The binder covers a patch of helices and adjoining loops on a stress protein from Lachnospiraceae, a surface where acidic and basic side chains lie among nonpolar ones. The binder is a nanobody, with a framework carrying the loops CDR1, CDR2 and CDR3. Every structure and outcome here comes from computation, and none from an assay.

Target sequence, possibly one domain of the protein: MLKHIVMWNIKKEVKDVEKVKREAKEAIEGLYGKVPAIQKITFVTETLPSSNMDVAVIAEVKDEEALKAYATHPLHVEAGEKFIRPFMENRSCIDFFY

Starting nanobody: DVQLQESGGGLVQAGGSLRLSCAASGSIDSGFVVGWWRQAPGKEREFVARIGLGGDIYLADSVKGRFTISIDSAENTLALQMNRLKPEDTAVYYCFATYYNEYWGQGTQVTVSS

This is the structural model for those sequences.
């Protein structure tokens, strides 16, 4: 199994941070059952004070081929366009087998 | 890694045209979703156009009928033909590509004067 973790900060220009968090969570977690490659998906919006990142996605996929299918899936691309890329910055990613 | 470099930006009068080009250091004709984004001062980054897997083209409503996106796989370049430009099109234009990482160019300024 492969774990795909991506973290962002929310841009300082964003006025309604809670709306952005809520809508991103709904859109990203809503890919489960629609994007076949997704084994598990969680979008983290509530962090502890020790965090220097604002939000994260934690996705579990079978292997690298499944990661590619997830990343390029039309529904995932659309969710990223609408709910992530306009509002997020400082994208950091770690992918690993477990 | 893929490195992206934009060119073709500049100053143009309203109603004019520009063609942006994006050179890529790795192959971008298969396995990637590629496209253009833009950001005007004080505004959120905005989707402009993409070419998805299988060659499907998507354009933002604000540019439909005016902008055309294309890829030249022989030259490994992504292009954005911008016609009937408006002052509202003034922005820094970013080339992007995604596979399981996101790759962004440094941006090229387009300024449309009235």
């Amino acid at each position: 199994m492969l774990k795909h973790i991506v973290m962002w900060n929310i841009k300082k220009e964003v006025k309604d941070v809670e709306k952005v968090k809520r809508e991103a969570k709904e859109a990203i977690e809503g890919l489960y059952g629609k994007v076949p490659a997704i084994q598990k998906i969680t979008f983290v919006t509530e962090t502890l004070p020790s965090s220097n990142m604002d939000v994260a996605v934690i996705a579990e996929v079978k292997d690298e081929e499944a990661l590619k299918a997830y990343a390029t899936h039309p529904l995932h691309v659309e969710a990223g366009e609408k709910f992530i890329r306009p509002f997020m910055e400082n994208r950091s990613c770690i992918d690993f087998f477990y | 890694d893929v490195q992206l470099q934009e060119s073709g930006g500049g100053l143009v009068q309203a109603g004019g045209s520009l063609r942006l080009s994006c050179a890529a250091s790795g192959s971008i004709d298969s396995g990637f979703v590629v496209g253009w984004w833009r950001q005007a001062p004080g505004k959120e980054r905005e989707f402009v156009a993409r070419i998805g897997l299988g060659g499907d083209i998507y354009l933002a409503d604000s540019v439909k009928g005016r902008f055309t996106i294309s890829i030249d796989s022989a030259e490994n370049t992504l292009a954005l033909q911008m016609n009937r430009l408006k002052p509202e099109d003034t922005a820094v234009y970013y080339c992007f590509a995604t596979y399981y990482n996101e790759y962004w160019g440094q941006g090229t300024q387009v300024t449309v004067s009235s």

Numbering runs sequentially along each chain, without an antibody scheme. At the start, the nanobody's framework lies against target Glu81, Arg85, Pro86 and Phe87. Its CDR1 and CDR2 cover target Thr72, Val77 and Glu81, while CDR3 reaches target Leu67, Lys68, Arg85 and Arg91.

Each mutant is compared with the parent sequence, meaning the best design so far. Edits are always to the binder, and residues of the other chain are marked as the target's.

## Mutant 1: positions 56 and 58

Here is the prediction for p.Asp56Ser + p.Tyr58Lys: it binds the target far better. Neither original CDR2 residue makes steady contact, nor does Ser56, but Lys58 forms salt bridges with target Glu78 and Glu81. Binder Tyr99 also gains contact with target Thr72. A positive charge beside acidic residues is the likely benefit, though removing the negative Asp56 may contribute. Both edits enter the parent sequence.

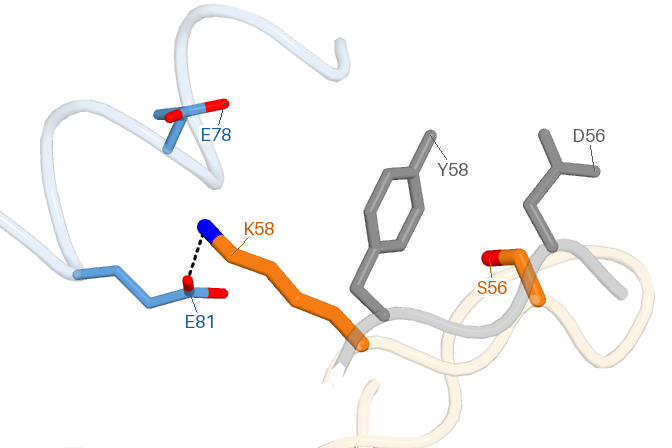
Edits p.Asp56Ser + p.Tyr58Lys near target Glu78 and Glu81, with old side chains gray, new ones orange and target residues blue. Here and below, any dashes link polar atoms that lie close in one sampled model; the text goes by what most predictions agree on, which may be fewer bonds.

## Mutant 2: positions 50 and 58

As long as p.Arg50Ile + p.Lys58Arg is included, the binder is expected to fall far behind the parent sequence, which stays. In CDR2, Arg50 normally rests on target Val77 and pairs with target Glu81. The mutant has no reliable placement, so its contacts are unknown. Arg58 keeps a positive charge and Ile50 does not, making position 50 the likelier cause.

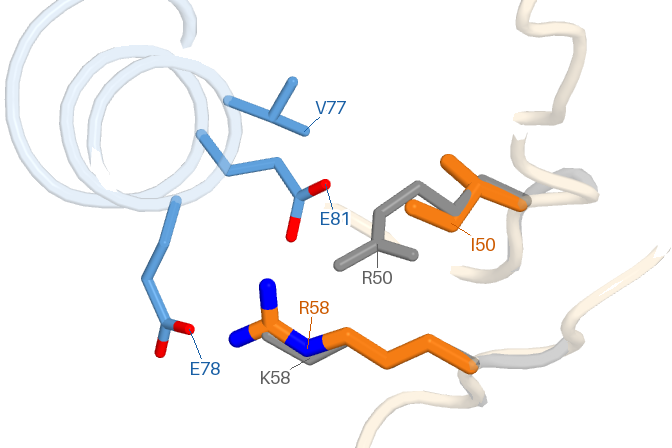
Edits p.Arg50Ile + p.Lys58Arg overlaid on the parent's pose, with target Val77, Glu78 and Glu81.

## Mutant 3: positions 50 and 100

When p.Arg50Lys + p.Tyr100Thr is applied, predicted binding weakens sharply, and the edits are dropped. No dependable complex emerges. Lysine keeps the charge of Arg50 with less reach, while threonine removes the CDR3 ring that lies on target Leu67 and Lys68. Either change could be responsible.

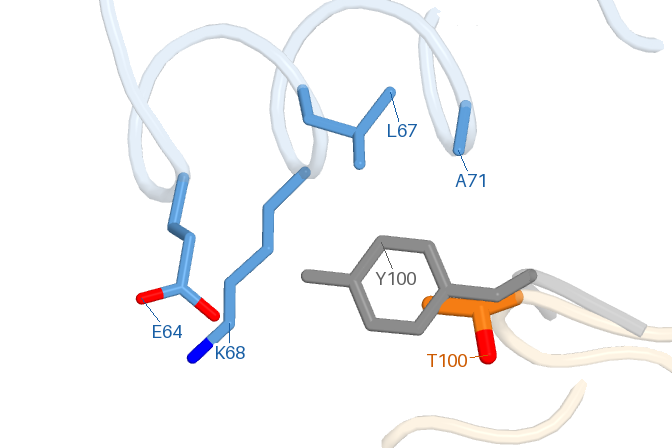
Edit p.Tyr100Thr overlaid on the parent's pose, with target Glu64, Leu67, Lys68 and Ala71.

## Mutant 4: positions 99 and 102

For p.Tyr99Ser + p.Glu102Asp, the forecast is this: it binds about the same. In CDR3, Tyr99 lies against target Lys68 and Thr72, whereas Ser99 only grazes target Ala71 and Thr72. Asp102 keeps the salt bridge to target Arg85 and also pairs with target Arg91, and binder Val33 picks up target Thr72. Gains may offset losses, or the ring at 99 may be dispensable. The parent sequence stays.

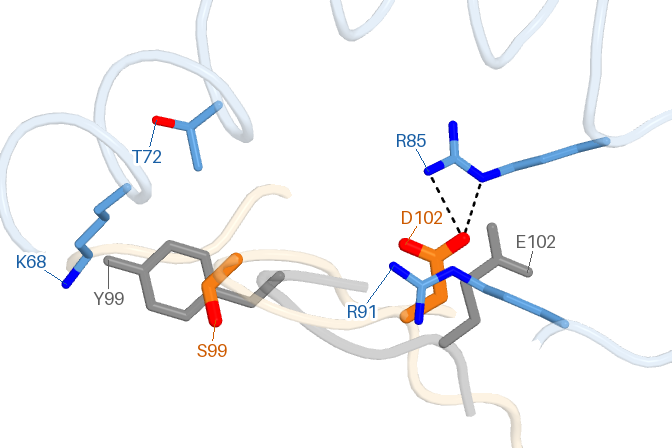
Edits p.Tyr99Ser + p.Glu102Asp with target Lys68, Thr72, Arg85 and Arg91.

## Mutant 5: positions 99 and 102

With p.Tyr99Phe + p.Glu102Lys included, the binder is predicted to underperform the parent sequence badly, so neither edit is kept. Its position on the target becomes uncertain. Phe99 lacks only a hydroxyl, but Lys102 puts a positive charge where glutamate sat against target Arg85 and Arg91. Repulsion is the more plausible explanation.

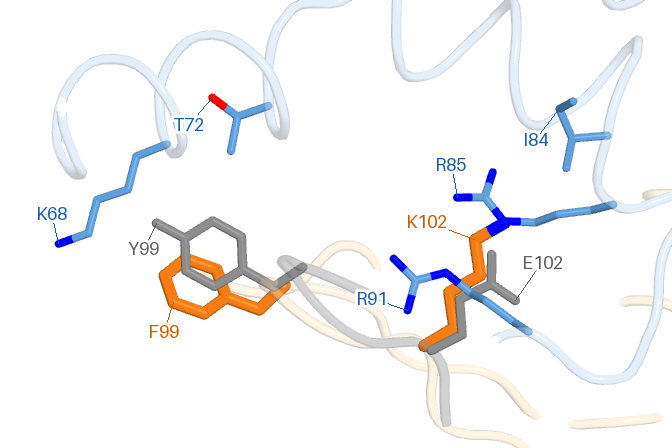
Edits p.Tyr99Phe + p.Glu102Lys overlaid on the parent's pose, with target Lys68, Thr72, Arg85 and Arg91.

## Mutant 6: positions 96 and 100

Once p.Phe96Leu + p.Tyr100Arg is applied, modelled binding weakens greatly, and the parent sequence stands. Leu96, in CDR3, still meets target Arg85. Arg100, however, gives up tyrosine's packing against target Leu67 and Lys68 and its backbone hydrogen bond to target Arg91, which it now merely brushes. Binder Tyr99 loses target Thr72. A cation probably suits these basic surroundings poorly.

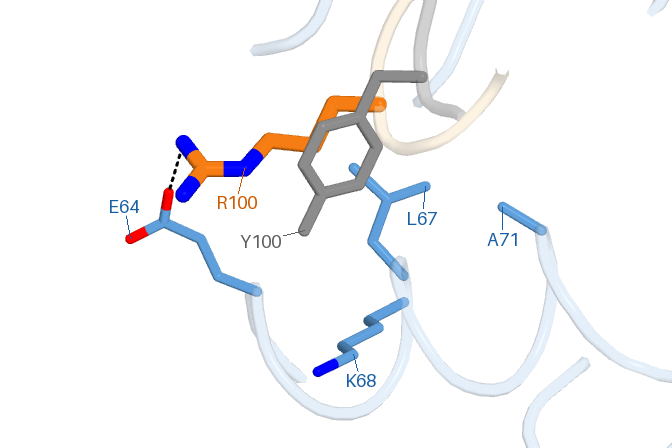
Edit p.Tyr100Arg with target Glu64, Leu67, Lys68 and Ala71.

## Mutant 7: positions 50 and 96

The prediction for p.Arg50Pro + p.Phe96Trp is that it binds far worse, and it is set aside. No trustworthy arrangement is found. Proline cannot pair with target Glu81 and may distort the binder's backbone, while tryptophan enlarges the ring beside target Arg85. Their effects cannot be separated here.

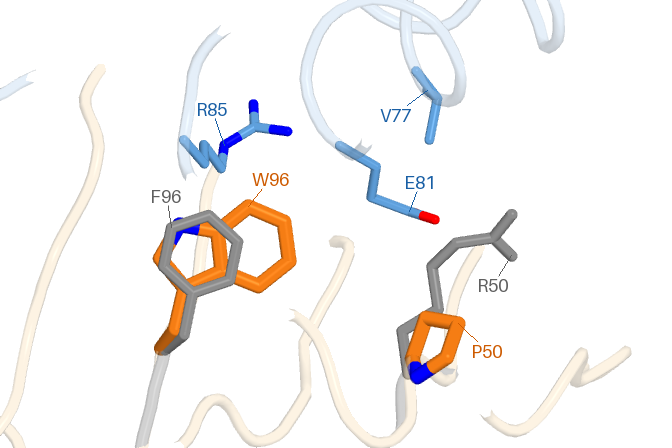
Edits p.Arg50Pro + p.Phe96Trp overlaid on the parent's pose, with target Val77, Glu81 and Arg85.

## Mutant 8: positions 50 and 96

As long as p.Arg50Ile + p.Phe96Gln is present, the computed binding trails the parent sequence by a wide margin, so the parent stays. The complex is again unsettled. Gln96 removes the ring against target Arg85, and Ile50 the charge facing target Glu81. Every replacement of Arg50 so far has fared this way, suggesting that it matters, though none came alone.

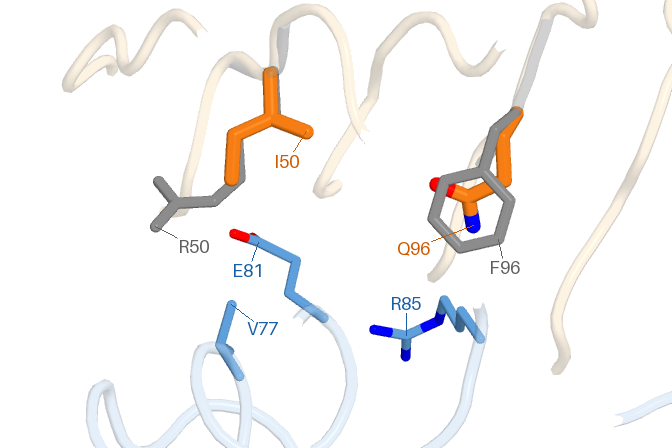
Edits p.Arg50Ile + p.Phe96Gln overlaid on the parent's pose, with target Val77, Glu81 and Arg85.

## Mutant 9: positions 32 and 98

When p.Phe32Tyr + p.Thr98Val is applied, predicted binding strengthens greatly. Position 32, in CDR1, has no steady contact before or after. In CDR3, Thr98 only skims target Arg85, whereas Val98 settles against target Ala71. Replacing a hydroxyl with a methyl plausibly suits that nonpolar spot, though Tyr32 could help indirectly.

Nearby binder contacts shift too. Val33 takes over target Thr72 from Tyr99, which now hydrogen bonds to target Lys68. Tyr100 gains target Glu64 and loses its backbone bond to target Arg91. Both edits are carried forward.

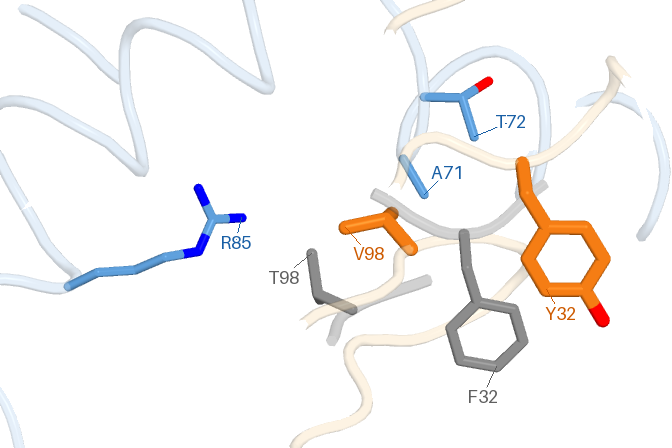
Edits p.Phe32Tyr + p.Thr98Val with target Ala71, Thr72 and Arg85.

## Mutant 10: positions 96 and 98

Here is the prediction for p.Phe96Trp + p.Val98Ile: it binds better. Trp96 stays against target Arg85, offering a broader ring to the arginine, and the longer Ile98 covers target Thr72 as well as Ala71. Framework Gln39 gains a hydrogen bond to target Lys11, while binder Glu102 loses a salt bridge to target Arg91. Fuller packing is a reasonable explanation, and both edits join the parent sequence. Since Trp96 is tolerated here, Pro50 looks the likelier problem in mutant 7.

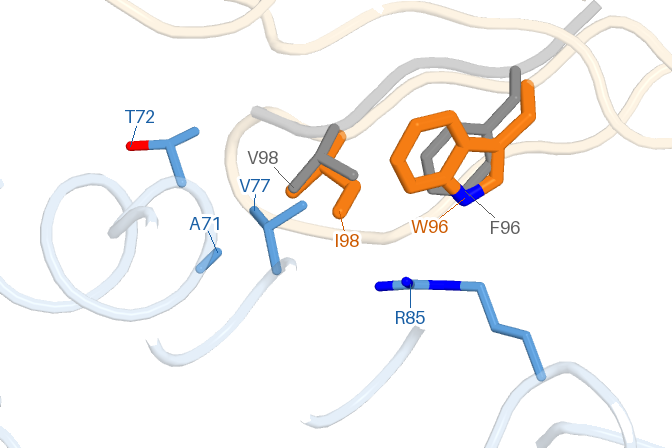
Edits p.Phe96Trp + p.Val98Ile with target Ala71, Thr72, Val77 and Arg85.

## Mutant 11: positions 96 and 99

With p.Trp96Tyr + p.Tyr99Asp included, the binder is expected to do far worse than the parent sequence, which is retained. Tyr96 leaves target Arg85 and hardly reaches target Glu81. Asp99 loses the hydrogen bond and close packing with target Lys68, despite its opposite charge. Framework Trp37 and Gln39 also part from target Pro86 and Lys11, respectively, suggesting that the whole binder shifts.

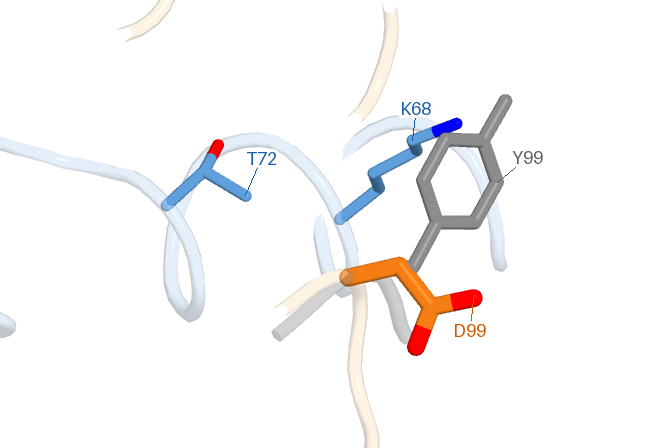
Edit p.Tyr99Asp with target Lys68 and Thr72.

## Mutant 12: positions 31 and 98

When p.Gly31Tyr + p.Ile98Tyr is applied, modelled binding drops steeply, and the edits are discarded. The mutant cannot be placed with confidence. Gly31, in CDR1, lies just within reach of target Lys68 and Thr72, and Ile98 already sits against target Ala71 and Thr72. Large rings may crowd this helical surface.

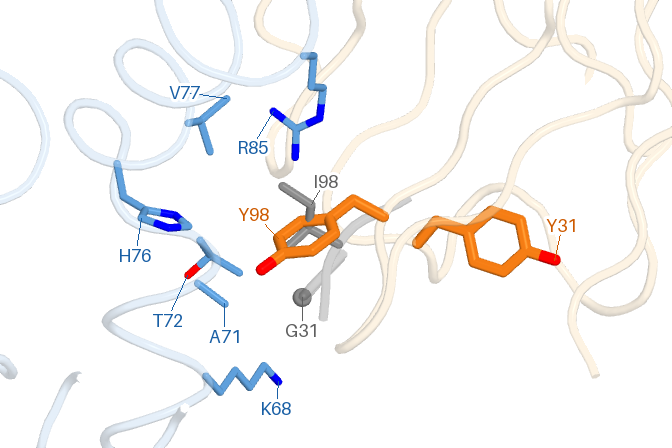
Edits p.Gly31Tyr + p.Ile98Tyr with target Lys68, Ala71, Thr72 and Val77.

## Mutant 13: positions 58 and 101

For p.Lys58His + p.Asn101Gln, the forecast is far worse binding, leaving the parent sequence unchanged. His58, shorter and mostly neutral, loses lysine's salt bridge to target Glu81. Gln101, in CDR3, keeps the hydrogen bond to target Arg91 but loses contact with target Cys93. Binder Glu102 gains a salt bridge to target Arg91 while packing less on target Arg85, and binder Tyr99 loses its bond to target Lys68. The missing charge at 58 probably contributes.

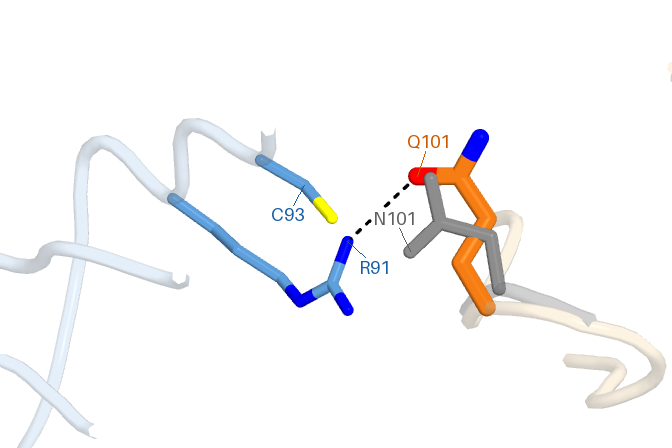
Edit p.Asn101Gln with target Arg91 and Cys93.

## Mutant 14: positions 58 and 98

As long as p.Lys58Tyr + p.Ile98Val is included, the binder is predicted to lag far behind the parent sequence, and it goes no further. No convincing complex forms. Both edits restore earlier residues, removing the charge facing target Glu81 and shortening the side chain against target Thr72. Val98 served well in mutant 9, so suspicion falls more on losing Lys58.

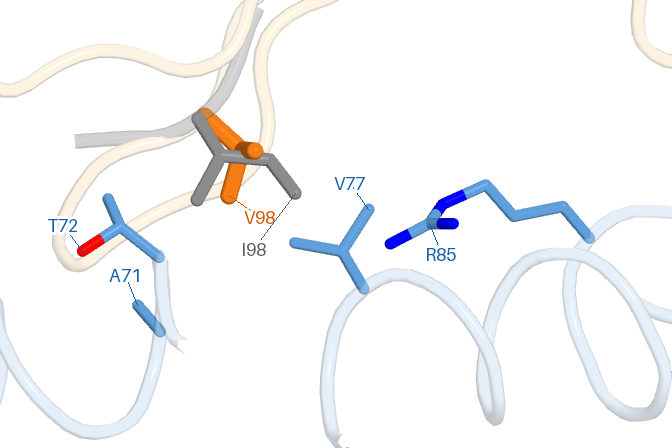
Edit p.Ile98Val overlaid on the parent's pose, with target Ala71, Thr72, Val77 and Arg85.

## Mutant 15: positions 50 and 102

Once p.Arg50Lys + p.Glu102Tyr is applied, computed binding weakens sharply, and the parent sequence stays. The binder's placement is unreliable. Tyr102 cannot make glutamate's salt bridge to target Arg85, and Lys50 may not reproduce arginine's fit against target Val77 and Glu81. Either could account for the result.

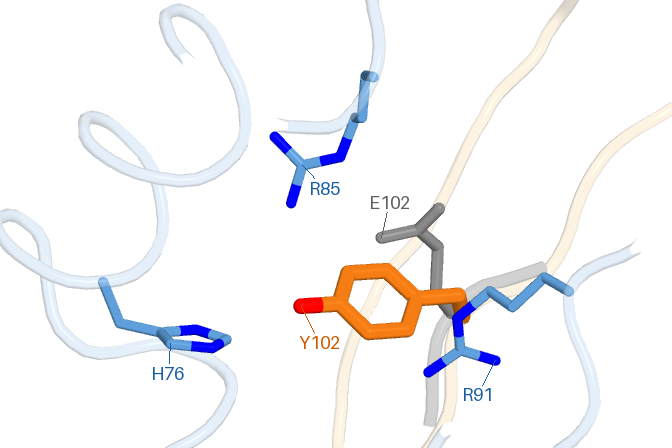
Edit p.Glu102Tyr overlaid on the parent's pose, with target His76, Arg85 and Arg91.

## Mutant 16: positions 31 and 58

The prediction for p.Gly31Ala + p.Lys58Asp is far worse binding, so neither edit is adopted. No dependable pose results. Asp58 turns an attraction to target Glu81 into likely repulsion. Even the small Ala31 could contribute, by restricting a loop that passes near target Lys68 and Thr72.

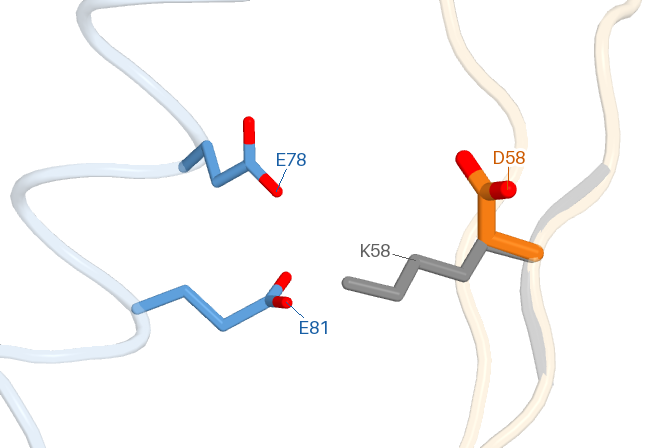
Edit p.Lys58Asp overlaid on the parent's pose, with target Glu78 and Glu81.

## Mutant 17: positions 99 and 101

With p.Tyr99Asp + p.Asn101Phe included, the binder is expected to fall well short of the parent sequence, which stands. Asp99 rests against target Lys68 without tyrosine's hydrogen bond, and Phe101 loses both target Arg91 and Cys93. The backbone of binder Gly31 gains a bond to target Lys68, but binder Ile98 leaves target Ala71 and Thr72, and binder Gln39 leaves target Lys11. CDR3 appears to sit less snugly.

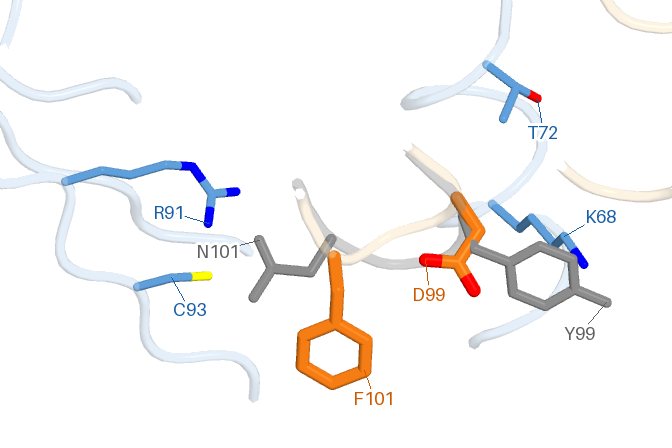
Edits p.Tyr99Asp + p.Asn101Phe with target Lys68, Thr72, Arg91 and Cys93.

## Mutant 18: positions 31 and 98

When p.Gly31Tyr + p.Ile98Phe is applied, predicted binding weakens greatly, and the edits are dropped. The complex is too uncertain to read. This repeats mutant 12 without the hydroxyl at 98, and removing it brings no rescue. Bulk near target Ala71 and Thr72, from either ring, remains a plausible cause.

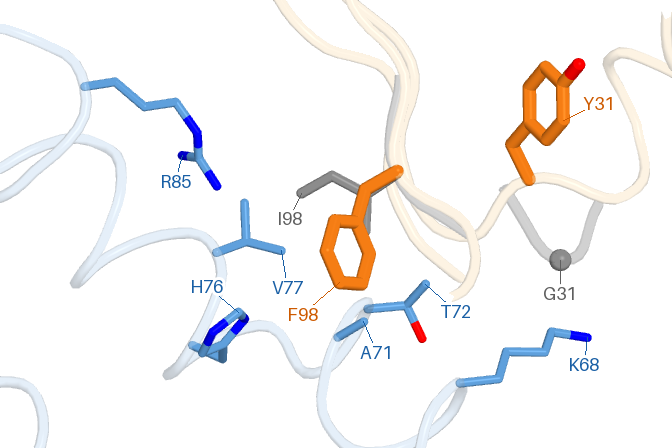
Edits p.Gly31Tyr + p.Ile98Phe overlaid on the parent's pose, with target Lys68, Ala71, Thr72 and Val77.

## Mutant 19: positions 31 and 33

Here is the prediction for p.Gly31Tyr + p.Val33Ile: it binds far worse, and the parent sequence stays. Again there is no reliable placement. Ile33 slightly enlarges a CDR1 side chain already against target Thr72 and Val77. Tyr31 is shared with mutants 12 and 18, making it the common suspect and leaving the rings at 98 unproven as a cause.

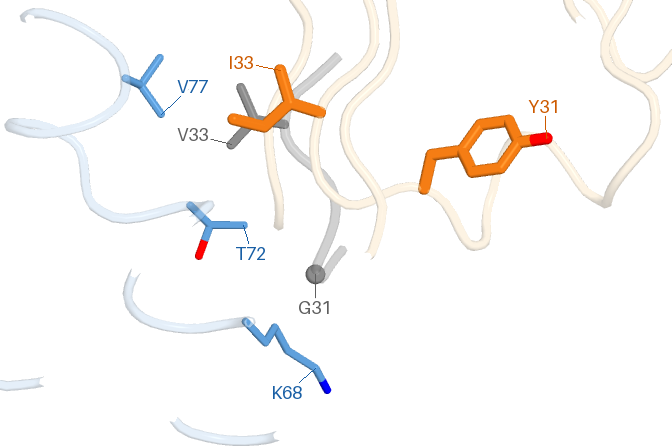
Edits p.Gly31Tyr + p.Val33Ile with target Lys68, Thr72 and Val77.

## What the predictions favor

The best design is mutant 10, which has a confidently modelled interface and is predicted to bind far better than the start. It carries p.Phe32Tyr + p.Asp56Ser + p.Tyr58Lys + p.Phe96Trp + p.Thr98Ile.

Final sequence: DVQLQESGGGLVQAGGSLRLSCAASGSIDSGYVVGWWRQAPGKEREFVARIGLGGSIKLADSVKGRFTISIDSAENTLALQMNRLKPEDTAVYYCWAIYYNEYWGQGTQVTVSS

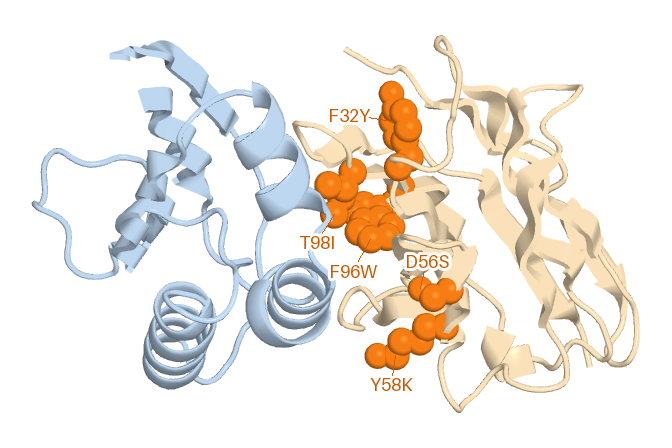
The whole final complex, with the target pale blue, the binder pale orange and side chains that differ from the start as orange spheres.

Because edits came in pairs, preferences at single positions are inferences. The predictions favor matching the target's charges: binder Arg50 and Lys58 facing target Glu81, and an acid at binder position 102 facing target Arg85 and Arg91.

They also favor close packing, with tryptophan at binder position 96 against target Arg85 and a branched nonpolar residue at 98, preferably isoleucine, against target Ala71 and Thr72. Binder Tyr100 covers target Glu64, Leu67 and Lys68, and the small amide of binder Asn101 suits target Arg91 and Cys93. Binder Tyr99 bonds to target Lys68, although serine was tolerated there alongside Asp102. Framework Trp37, Phe47 and Trp104 cover the area around target Glu81 and Arg85 but were never varied.

The predictions argue against replacing binder Arg50, even with lysine, and against neutral or acidic residues at 58. They likewise disfavor positive charge at 100 or 102, aspartate at 99, and anything larger than glycine at 31.